Minibinder mutations at a helical face of ADP-ribose pyrophosphatase

The surface that the binder covered on ADP-ribose pyrophosphatase from Actinomycetes comprised a helical stretch near the C-terminus and the strands and loops beside it. The binder was a 68-residue miniprotein with four strands. All structures and outcomes here were computed, so experiments might show different effects on binding.

Target sequence: MSTDENLRWRPLSEGAPAGYLKVVSRLYRYPDGRTDTWDILLGGSSVAALALTDDEQVVLARQFRPGPGAVLLELPGGLVEDGEDVVDAALRELREETGYTAASADLVMQTYLASYATQRRHAVVARGCARAGEPRLDPGEFIEPILMPIDDFVPYVLTGRLTDTDLALAALVAAGYLQPTTRPHR

Starting binder sequence: RKKTIRARKLDEYKEGNKFIYIFETTITYRDDDDDEDEEEVIKKVIIIDEDGNVKIKTLSKYKRRRRR

Co-folded model of the target and the binder:
Amino acid sequence: MSTDENLRWRPLSEGAPAGYLKVVSRLYRYPDGRTDTWDILLGGSSVAALALTDDEQVVLARQFRPGPGAVLLELPGGLVEDGEDVVDAALRELREETGYTAASADLVMQTYLASYATQRRHAVVARGCARAGEPRLDPGEFIEPILMPIDDFVPYVLTGRLTDTDLALAALVAAGYLQPTTRPHR
Amino acid sequence: RKKTIRARKLDEYKEGNKFIYIFETTITYRDDDDDEDEEEVIKKVIIIDEDGNVKIKTLSKYKRRRRR
Repeated sequence: MSTDENLRWRPLSEGAPAGYLKVVSRLYRYPDGRTDTWDILLGGSSVAALALTDDEQVVLARQFRPGPGAVLLELPGGLVEDGEDVVDAALRELREETGYTAASADLVMQTYLASYATQRRHAVVARGCARAGEPRLDPGEFIEPILMPIDDFVPYVLTGRLTDTDLALAALVAAGYLQPTTRPHR
Repeated sequence: RKKTIRARKLDEYKEGNKFIYIFETTITYRDDDDDEDEEEVIKKVIIIDEDGNVKIKTLSKYKRRRRR
């Protein structure tokens, strides 16, 4: 008896999505044979970028978030379009939202939105970032680019006043600014 | 020189419409040619208002060296 197989639920059917947040009611079969319905939030892929200038500034996007009901300093990012590479999406969103380009970038983590959601979320580290022009905001976007020194960004992330705290922490680890331990060895 | 950063929250409270955070930030500078790290220990206050305006102030700062 495999523990993974004993825990798995089998999806059986689902209804049509409702609302802008595409929620479906999905029928599952539990490992014990009982069935039940669960609301599942459908979503594709999204990306957020830790965008670093050569002088160790982080490029952030100040904007209102309707869920939190607050203006937050966010990582630049957005939806990954169908057929689009995740790193390319990160660089596109960075340019559109802030006017910044990057000399290089790496995908450093993929995770989930929530246990009830299908959306996958990605973190990219973008380096050598420089301002190339004005932002190109969509008609529903109101974003102010902000630079923050990396020394301030680390404690800022720990305030939790951004929606991509986990991706920011993962990117800081991948960029070498944050380590699981501060002791070199032994 | 490689730089790493640690931060720990010392205090958190709300004052009017502002969120106040006190952090101790430790910045470690490592040179591959050196068996000691240079560290800066910085106490900072982060003030965030309802409009997302962020003000960060240094309350204190000192340097030390730490052998690996």

Each design was made from, and compared with, the best one so far, called the parent sequence. All mutations were in the binder.

The first design combined p.Lys3Arg, p.Ala7Val and p.Lys63Arg, and predicted binding was greatly reduced. Arg3 kept the salt bridges to the target's Glu56 and Asp151, while position 63 had no lasting contact either way. Ala7 had rested on target Pro155, and the larger valine also reached Val154 and Leu158. These contacts did not explain the loss.

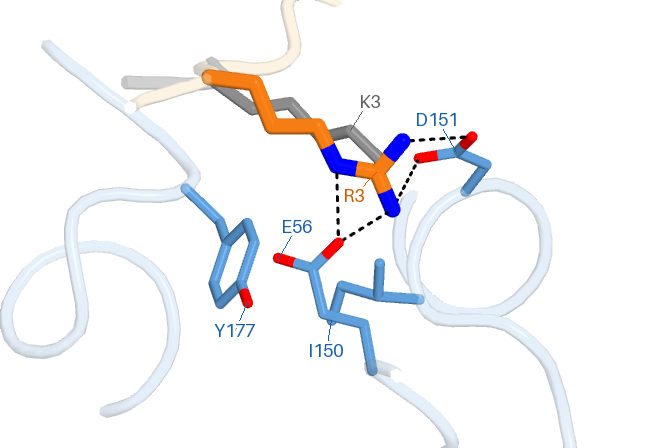
Mutation p.Lys3Arg near target Glu56, Asp151 and Tyr177, with the old side chain gray, the new one orange and target residues blue. Throughout, dashed lines are the polar contacts of just the one model drawn; the text counts only contacts that most of the models share.

With p.Val54Ala and p.Ile56Glu, the binder was predicted to bind more weakly. Val54 had lain against the target's Leu73 and Tyr156, which alanine only grazed. Ile56 had covered target Met148 and Asp152, whereas glutamate put a negative charge beside that aspartate. Lost packing and repulsion may both have contributed.

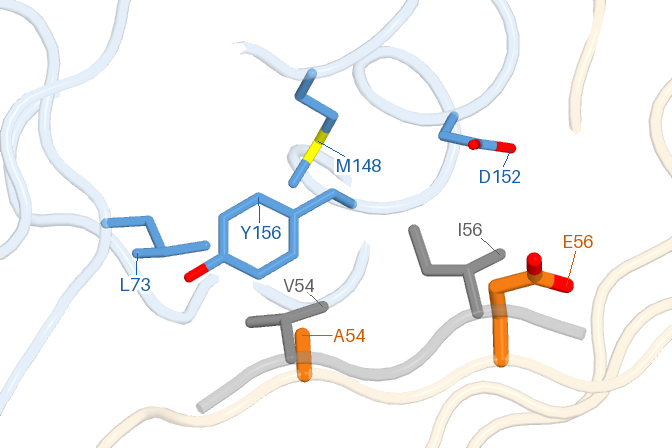
Mutations p.Val54Ala and p.Ile56Glu with target Leu73, Met148, Asp152 and Tyr156.

Mutations p.Lys2Arg, p.Phe23Tyr and p.Ile48Thr left predicted binding essentially unchanged. Tyr23 covered the target's Pro155, Leu158 and Thr159 as phenylalanine had, adding hydrogen bonds to the backbone of the latter two. Thr48 still met target Arg161, and position 2 still only brushed Gln179. The binder's loop also gained hydrogen bonds to target Arg62 and Val71, with no net benefit, so the parent sequence stayed.

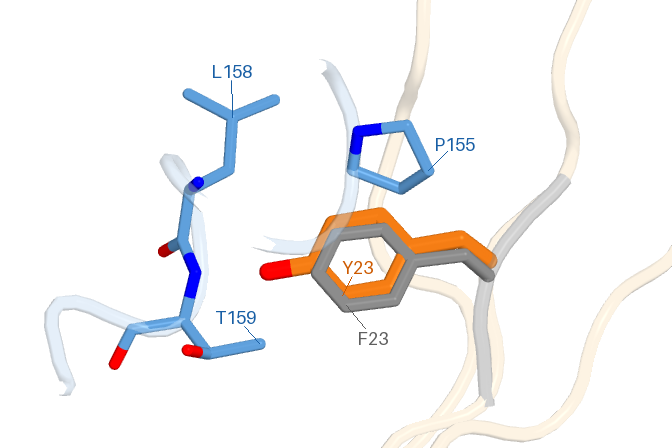
Mutation p.Phe23Tyr with target Pro155, Leu158 and Thr159.

Predicted binding was weaker after p.Arg6Lys, p.Phe23His and p.Ile27Val. The smaller, more polar His23 kept the target's Pro155 and Leu158 but lost Thr159, and Val27 hardly reached Asp151, which isoleucine had touched. Position 6 made no stable contact, so thinner coverage of the helix was a plausible cause.

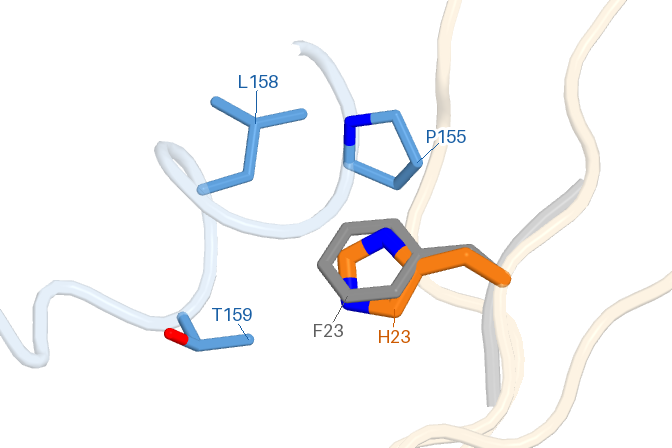
Mutation p.Phe23His beside target Pro155, Leu158 and Thr159.

The pair p.Phe19Leu and p.Ile46Leu improved predicted binding. Leu19 took over the ring's contact with target Arg161, and Leu46 extended from Pro155 to Tyr156, perhaps because leucine branches farther from the backbone. Contact with target Met148 passed from binder Ile56 to Val54, and binder Asn53 lost its hydrogen bond to target Arg62. Both mutations entered the parent sequence, their separate effects unknown.

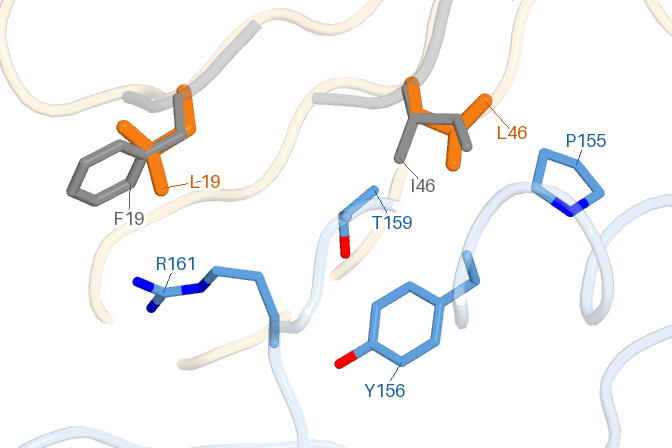
Mutations p.Ile46Leu and p.Phe19Leu with target Pro155, Tyr156, Thr159 and Arg161.

A design carrying p.Ala7Val, p.Tyr21Phe and p.Phe23Leu was predicted to bind far more weakly. It could not be placed reliably on the target, so its contacts were unknown. In the parent sequence, these three positions had together covered target Pro155, Leu158 and Thr159. This design shared Val7 with the first, casting suspicion on extra bulk there.

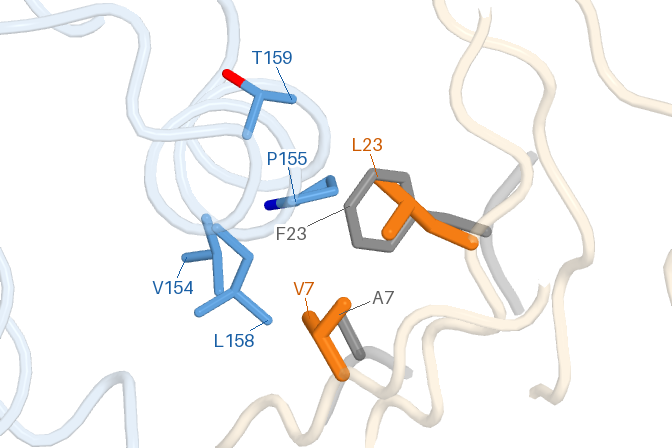
Mutations p.Ala7Val and p.Phe23Leu with target Val154, Pro155, Leu158 and Thr159.

After p.Lys3Thr and p.Val54Lys, predicted binding fell sharply, and the binder's position was again uncertain. Threonine could not supply the charge that had paired Lys3 with the target's Glu56 and Asp151. Lysine brought a charge where Val54 had met the largely nonpolar Leu73, Met148 and Tyr156 of the target. Either could have been costly.

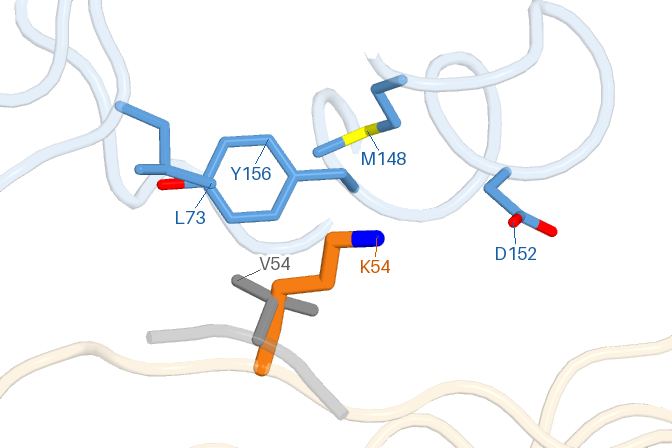
Mutation p.Val54Lys with target Leu73, Met148, Asp152 and Tyr156.

Combining p.Arg6Tyr with p.Leu19Val reduced predicted binding. Neither side chain at position 6 held a contact, but the shorter Val19 nearly lost target Arg161, suggesting that reach mattered there. The hydrogen bond from binder Lys44 to the backbone of target Asp151 also disappeared.

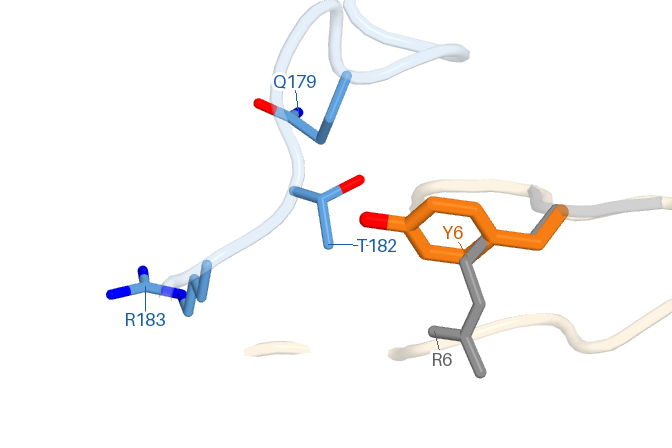
Mutation p.Arg6Tyr with target Gln179, Thr182 and Arg183.

For p.Ala7Asp, p.Lys44Arg and p.Glu50Lys, predicted binding was much weaker. Asp7 still sat on target Pro155, Arg44 kept lysine's bonds to Asp151 and Asp152, and position 50 lost only a faint touch on Val71. The contacts offered little explanation, although pressing a carboxylate against proline may have shed water without supplying a polar partner.

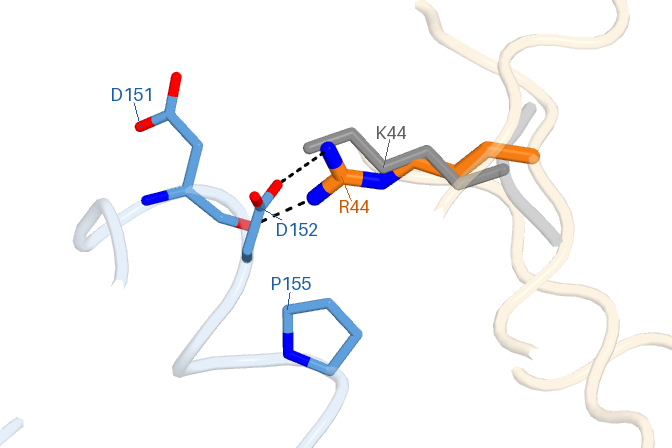
Mutation p.Lys44Arg with target Asp151, Asp152 and Pro155.

With p.Ile42Ala and p.Thr58Ile, the binder was predicted to bind more tightly. Neither strand position had a lasting target contact before or after, and binder Lys44 lost its hydrogen bond to the target backbone. The interface did not explain the gain, which might have arisen within the binder's own sheet. Both mutations were carried forward.

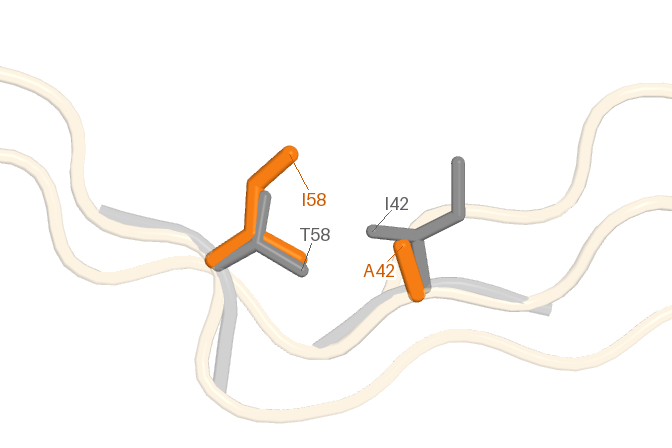
Mutations p.Ile42Ala and p.Thr58Ile, with no target residue near enough to draw.

Predicted binding stayed about the same with p.Arg8Lys, p.Lys14Glu and p.Leu46His. Positions 8 and 14 remained off the interface. His46 kept leucine's contacts with target Pro155 and Tyr156 and added Asp152, suggesting that this site tolerated a polar ring. The mutations were not kept.

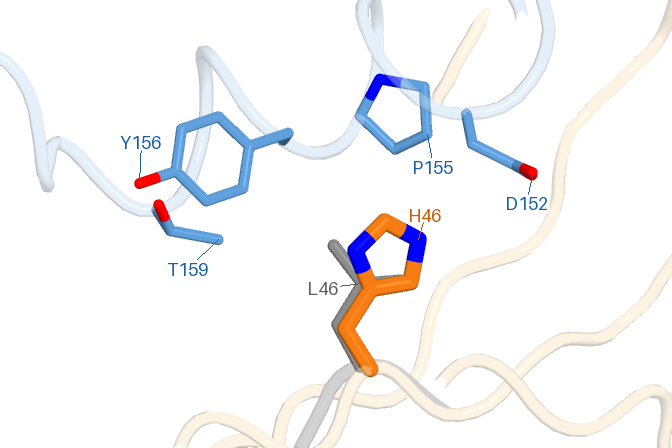
Mutation p.Leu46His with target Asp152, Pro155, Tyr156 and Thr159.

The design with p.Val54Tyr and p.Arg68Tyr had weaker predicted binding. Tyr54 retained the target's Leu73 and Met148, reached Ile146 and hydrogen-bonded to the Leu147 backbone, but it left Tyr156. Binder Leu46 also came off target Pro155, so the large ring may have disturbed the fit along the helix. Position 68 lost only a marginal contact with target Arg183.

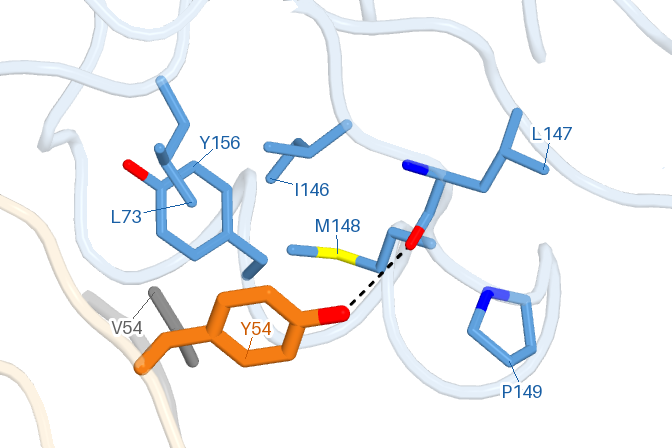
Mutation p.Val54Tyr among target Leu73, Ile146, Leu147, Met148 and Tyr156.

Together, p.Ala7Phe and p.Tyr21Asn greatly reduced predicted binding. Phe7 lay on target Leu158 instead of Pro155, while binder Phe23 lost Leu158, as though crowded out. Asn21 scarcely reached target Thr159, where tyrosine had rested. Binder Glu40 also came close to the similarly charged target Asp151.

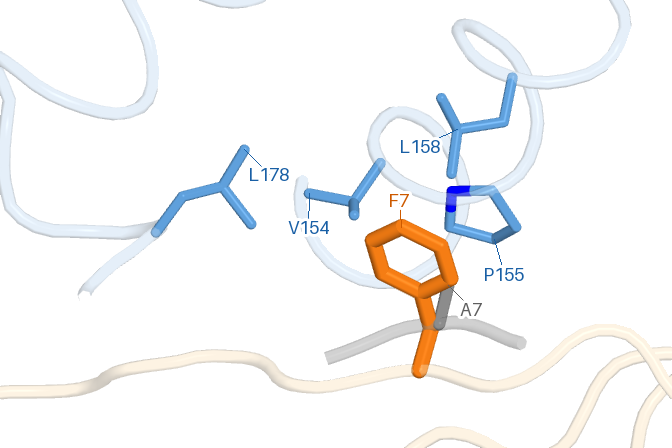
Mutation p.Ala7Phe with target Val154, Pro155, Leu158 and Leu178.

Introducing p.Phe23Trp and p.Leu46Phe made no clear difference to predicted binding. Trp23 covered the same target residues as before, Pro155, Leu158 and Thr159, and Phe46 added Asp152 to Pro155 and Tyr156. Both sites seemed to have room for larger side chains, but the parent sequence was retained.

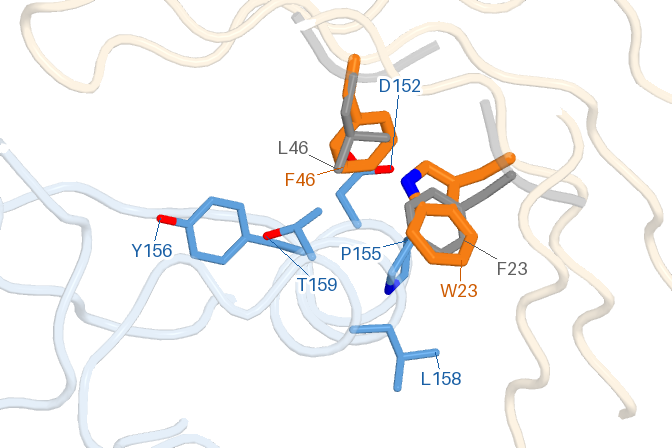
Mutations p.Phe23Trp and p.Leu46Phe with target Asp152, Pro155, Tyr156, Leu158 and Thr159.

Predicted binding was stronger with p.Lys2Gln, p.Leu46Tyr and p.Ile56Val. Tyr46 kept target Pro155, gave up Tyr156, and both lay against and hydrogen-bonded to Asp152, from which the shorter Val56 drew back. Position 2 stayed clear of the target, while binder Ala7 and Val54 lost target Pro155 and Leu73, respectively. The hydroxyl may have helped, since histidine and phenylalanine had formed no such bond, but it was not tested alone. All three mutations joined the parent sequence.

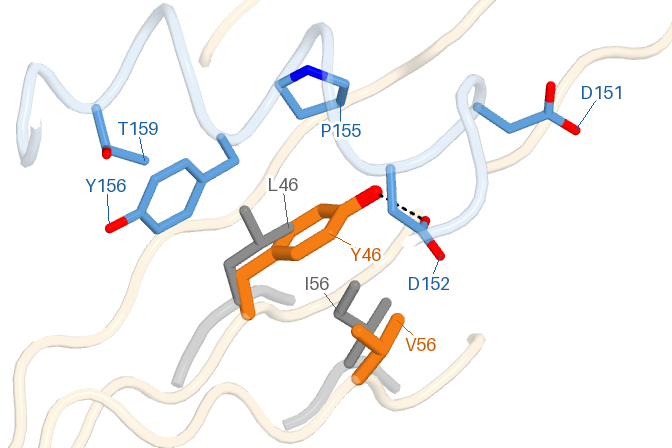
Mutations p.Leu46Tyr and p.Ile56Val with target Asp151, Asp152, Pro155 and Tyr156.

The combination p.Tyr21Ser, p.Phe23Trp and p.Ile48Gln was predicted to bind much more weakly. Ser21 lost target Thr159, and Gln48 only skimmed Tyr156 and Arg161, where isoleucine had fitted closely. Trp23 preserved its site's contacts and had been tolerated earlier, which pointed toward the other two mutations.

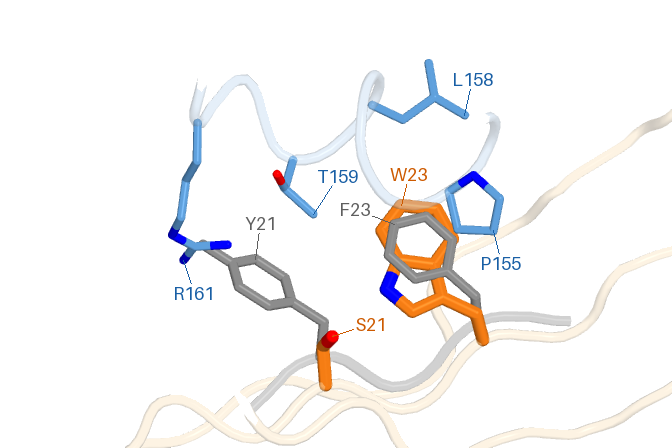
Mutations p.Phe23Trp and p.Tyr21Ser with target Pro155, Leu158, Thr159 and Arg161.

Mutations p.Lys3Ile and p.Val54Ala reduced predicted binding. Like lysine, Ile3 touched target Tyr177, but it could only rest against Glu56, and the salt bridges to Glu56 and Asp151 were gone. Ala54 still met target Tyr156, with less nonpolar surface to offer. New contacts elsewhere, including a salt bridge from binder Lys44 to target Asp151, did not compensate.

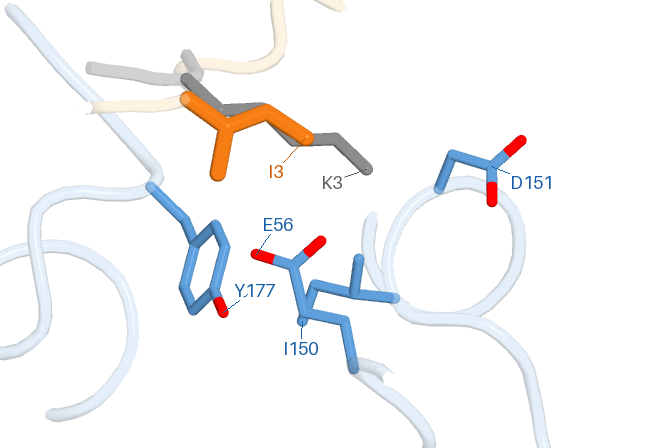
Mutation p.Lys3Ile with target Glu56, Ile150, Asp151 and Tyr177.

With p.Ile5Phe and p.Lys44Glu, predicted binding was far weaker, and no dependable binding position emerged. Ile5 had nestled against the target's Ile150 and Val154 while its backbone hydrogen-bonded to that of Tyr177, and a ring may have been too bulky there. Glu44 replaced the salt-bridge partner of target Asp152 with a potentially repelling charge.

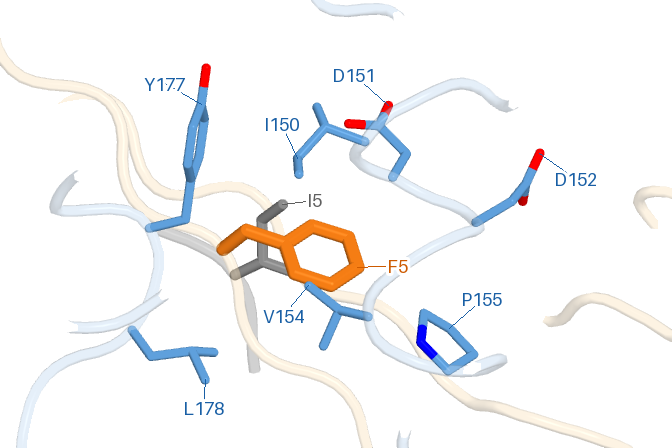
Mutation p.Ile5Phe, overlaid on the parent sequence's pose, with target Ile150, Val154, Pro155 and Tyr177.

The best design overall carried p.Lys2Gln, p.Phe19Leu, p.Ile42Ala, p.Ile46Tyr, p.Ile56Val and p.Thr58Ile relative to the start. Its predicted binding was greatly improved, and its interface was modelled with confidence.

Final binder sequence: RQKTIRARKLDEYKEGNKLIYIFETTITYRDDDDDEDEEEVAKKVYIIDEDGNVKVKILSKYKRRRRR

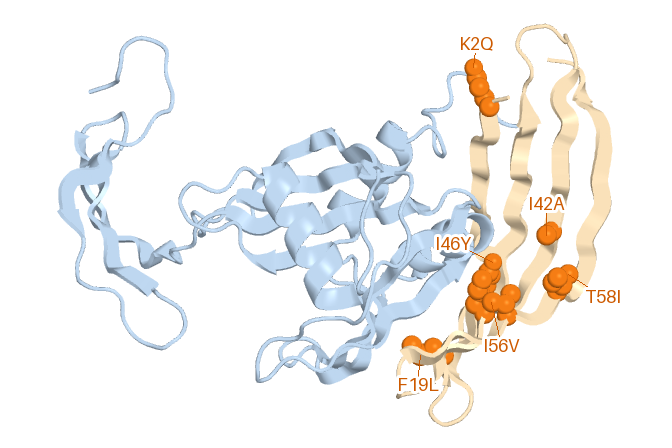
The final complex, with the target pale blue, the binder pale orange and side chains that differ from the start as orange spheres.

The predictions favored a binder that covered the target's helix from Ile150 to Thr159 with nonpolar and aromatic side chains and met the nearby acids with lysines. On the binder, Lys3 paired with target Glu56 and Asp151, and Lys44 with Asp152. Ile5 covered target Ile150 and Val154, and Tyr21 covered Thr159. Position 23 suited phenylalanine, tyrosine or tryptophan over target Pro155, Leu158 and Thr159. Position 46 accepted varied side chains, with tyrosine offering a hydrogen bond to target Asp152. Leu19 and Ile48 reached target Arg161, and medium-sized Val54 suited Tyr156.

Because mutations always came in groups, what to avoid remained an inference. Every design that enlarged binder Ala7 or replaced Tyr21 had much weaker predicted binding. The predictions also disfavored replacing either interface lysine, even with arginine, placing acids near target Asp152, shortening position 19 to valine, and making position 54 smaller, bulkier or charged.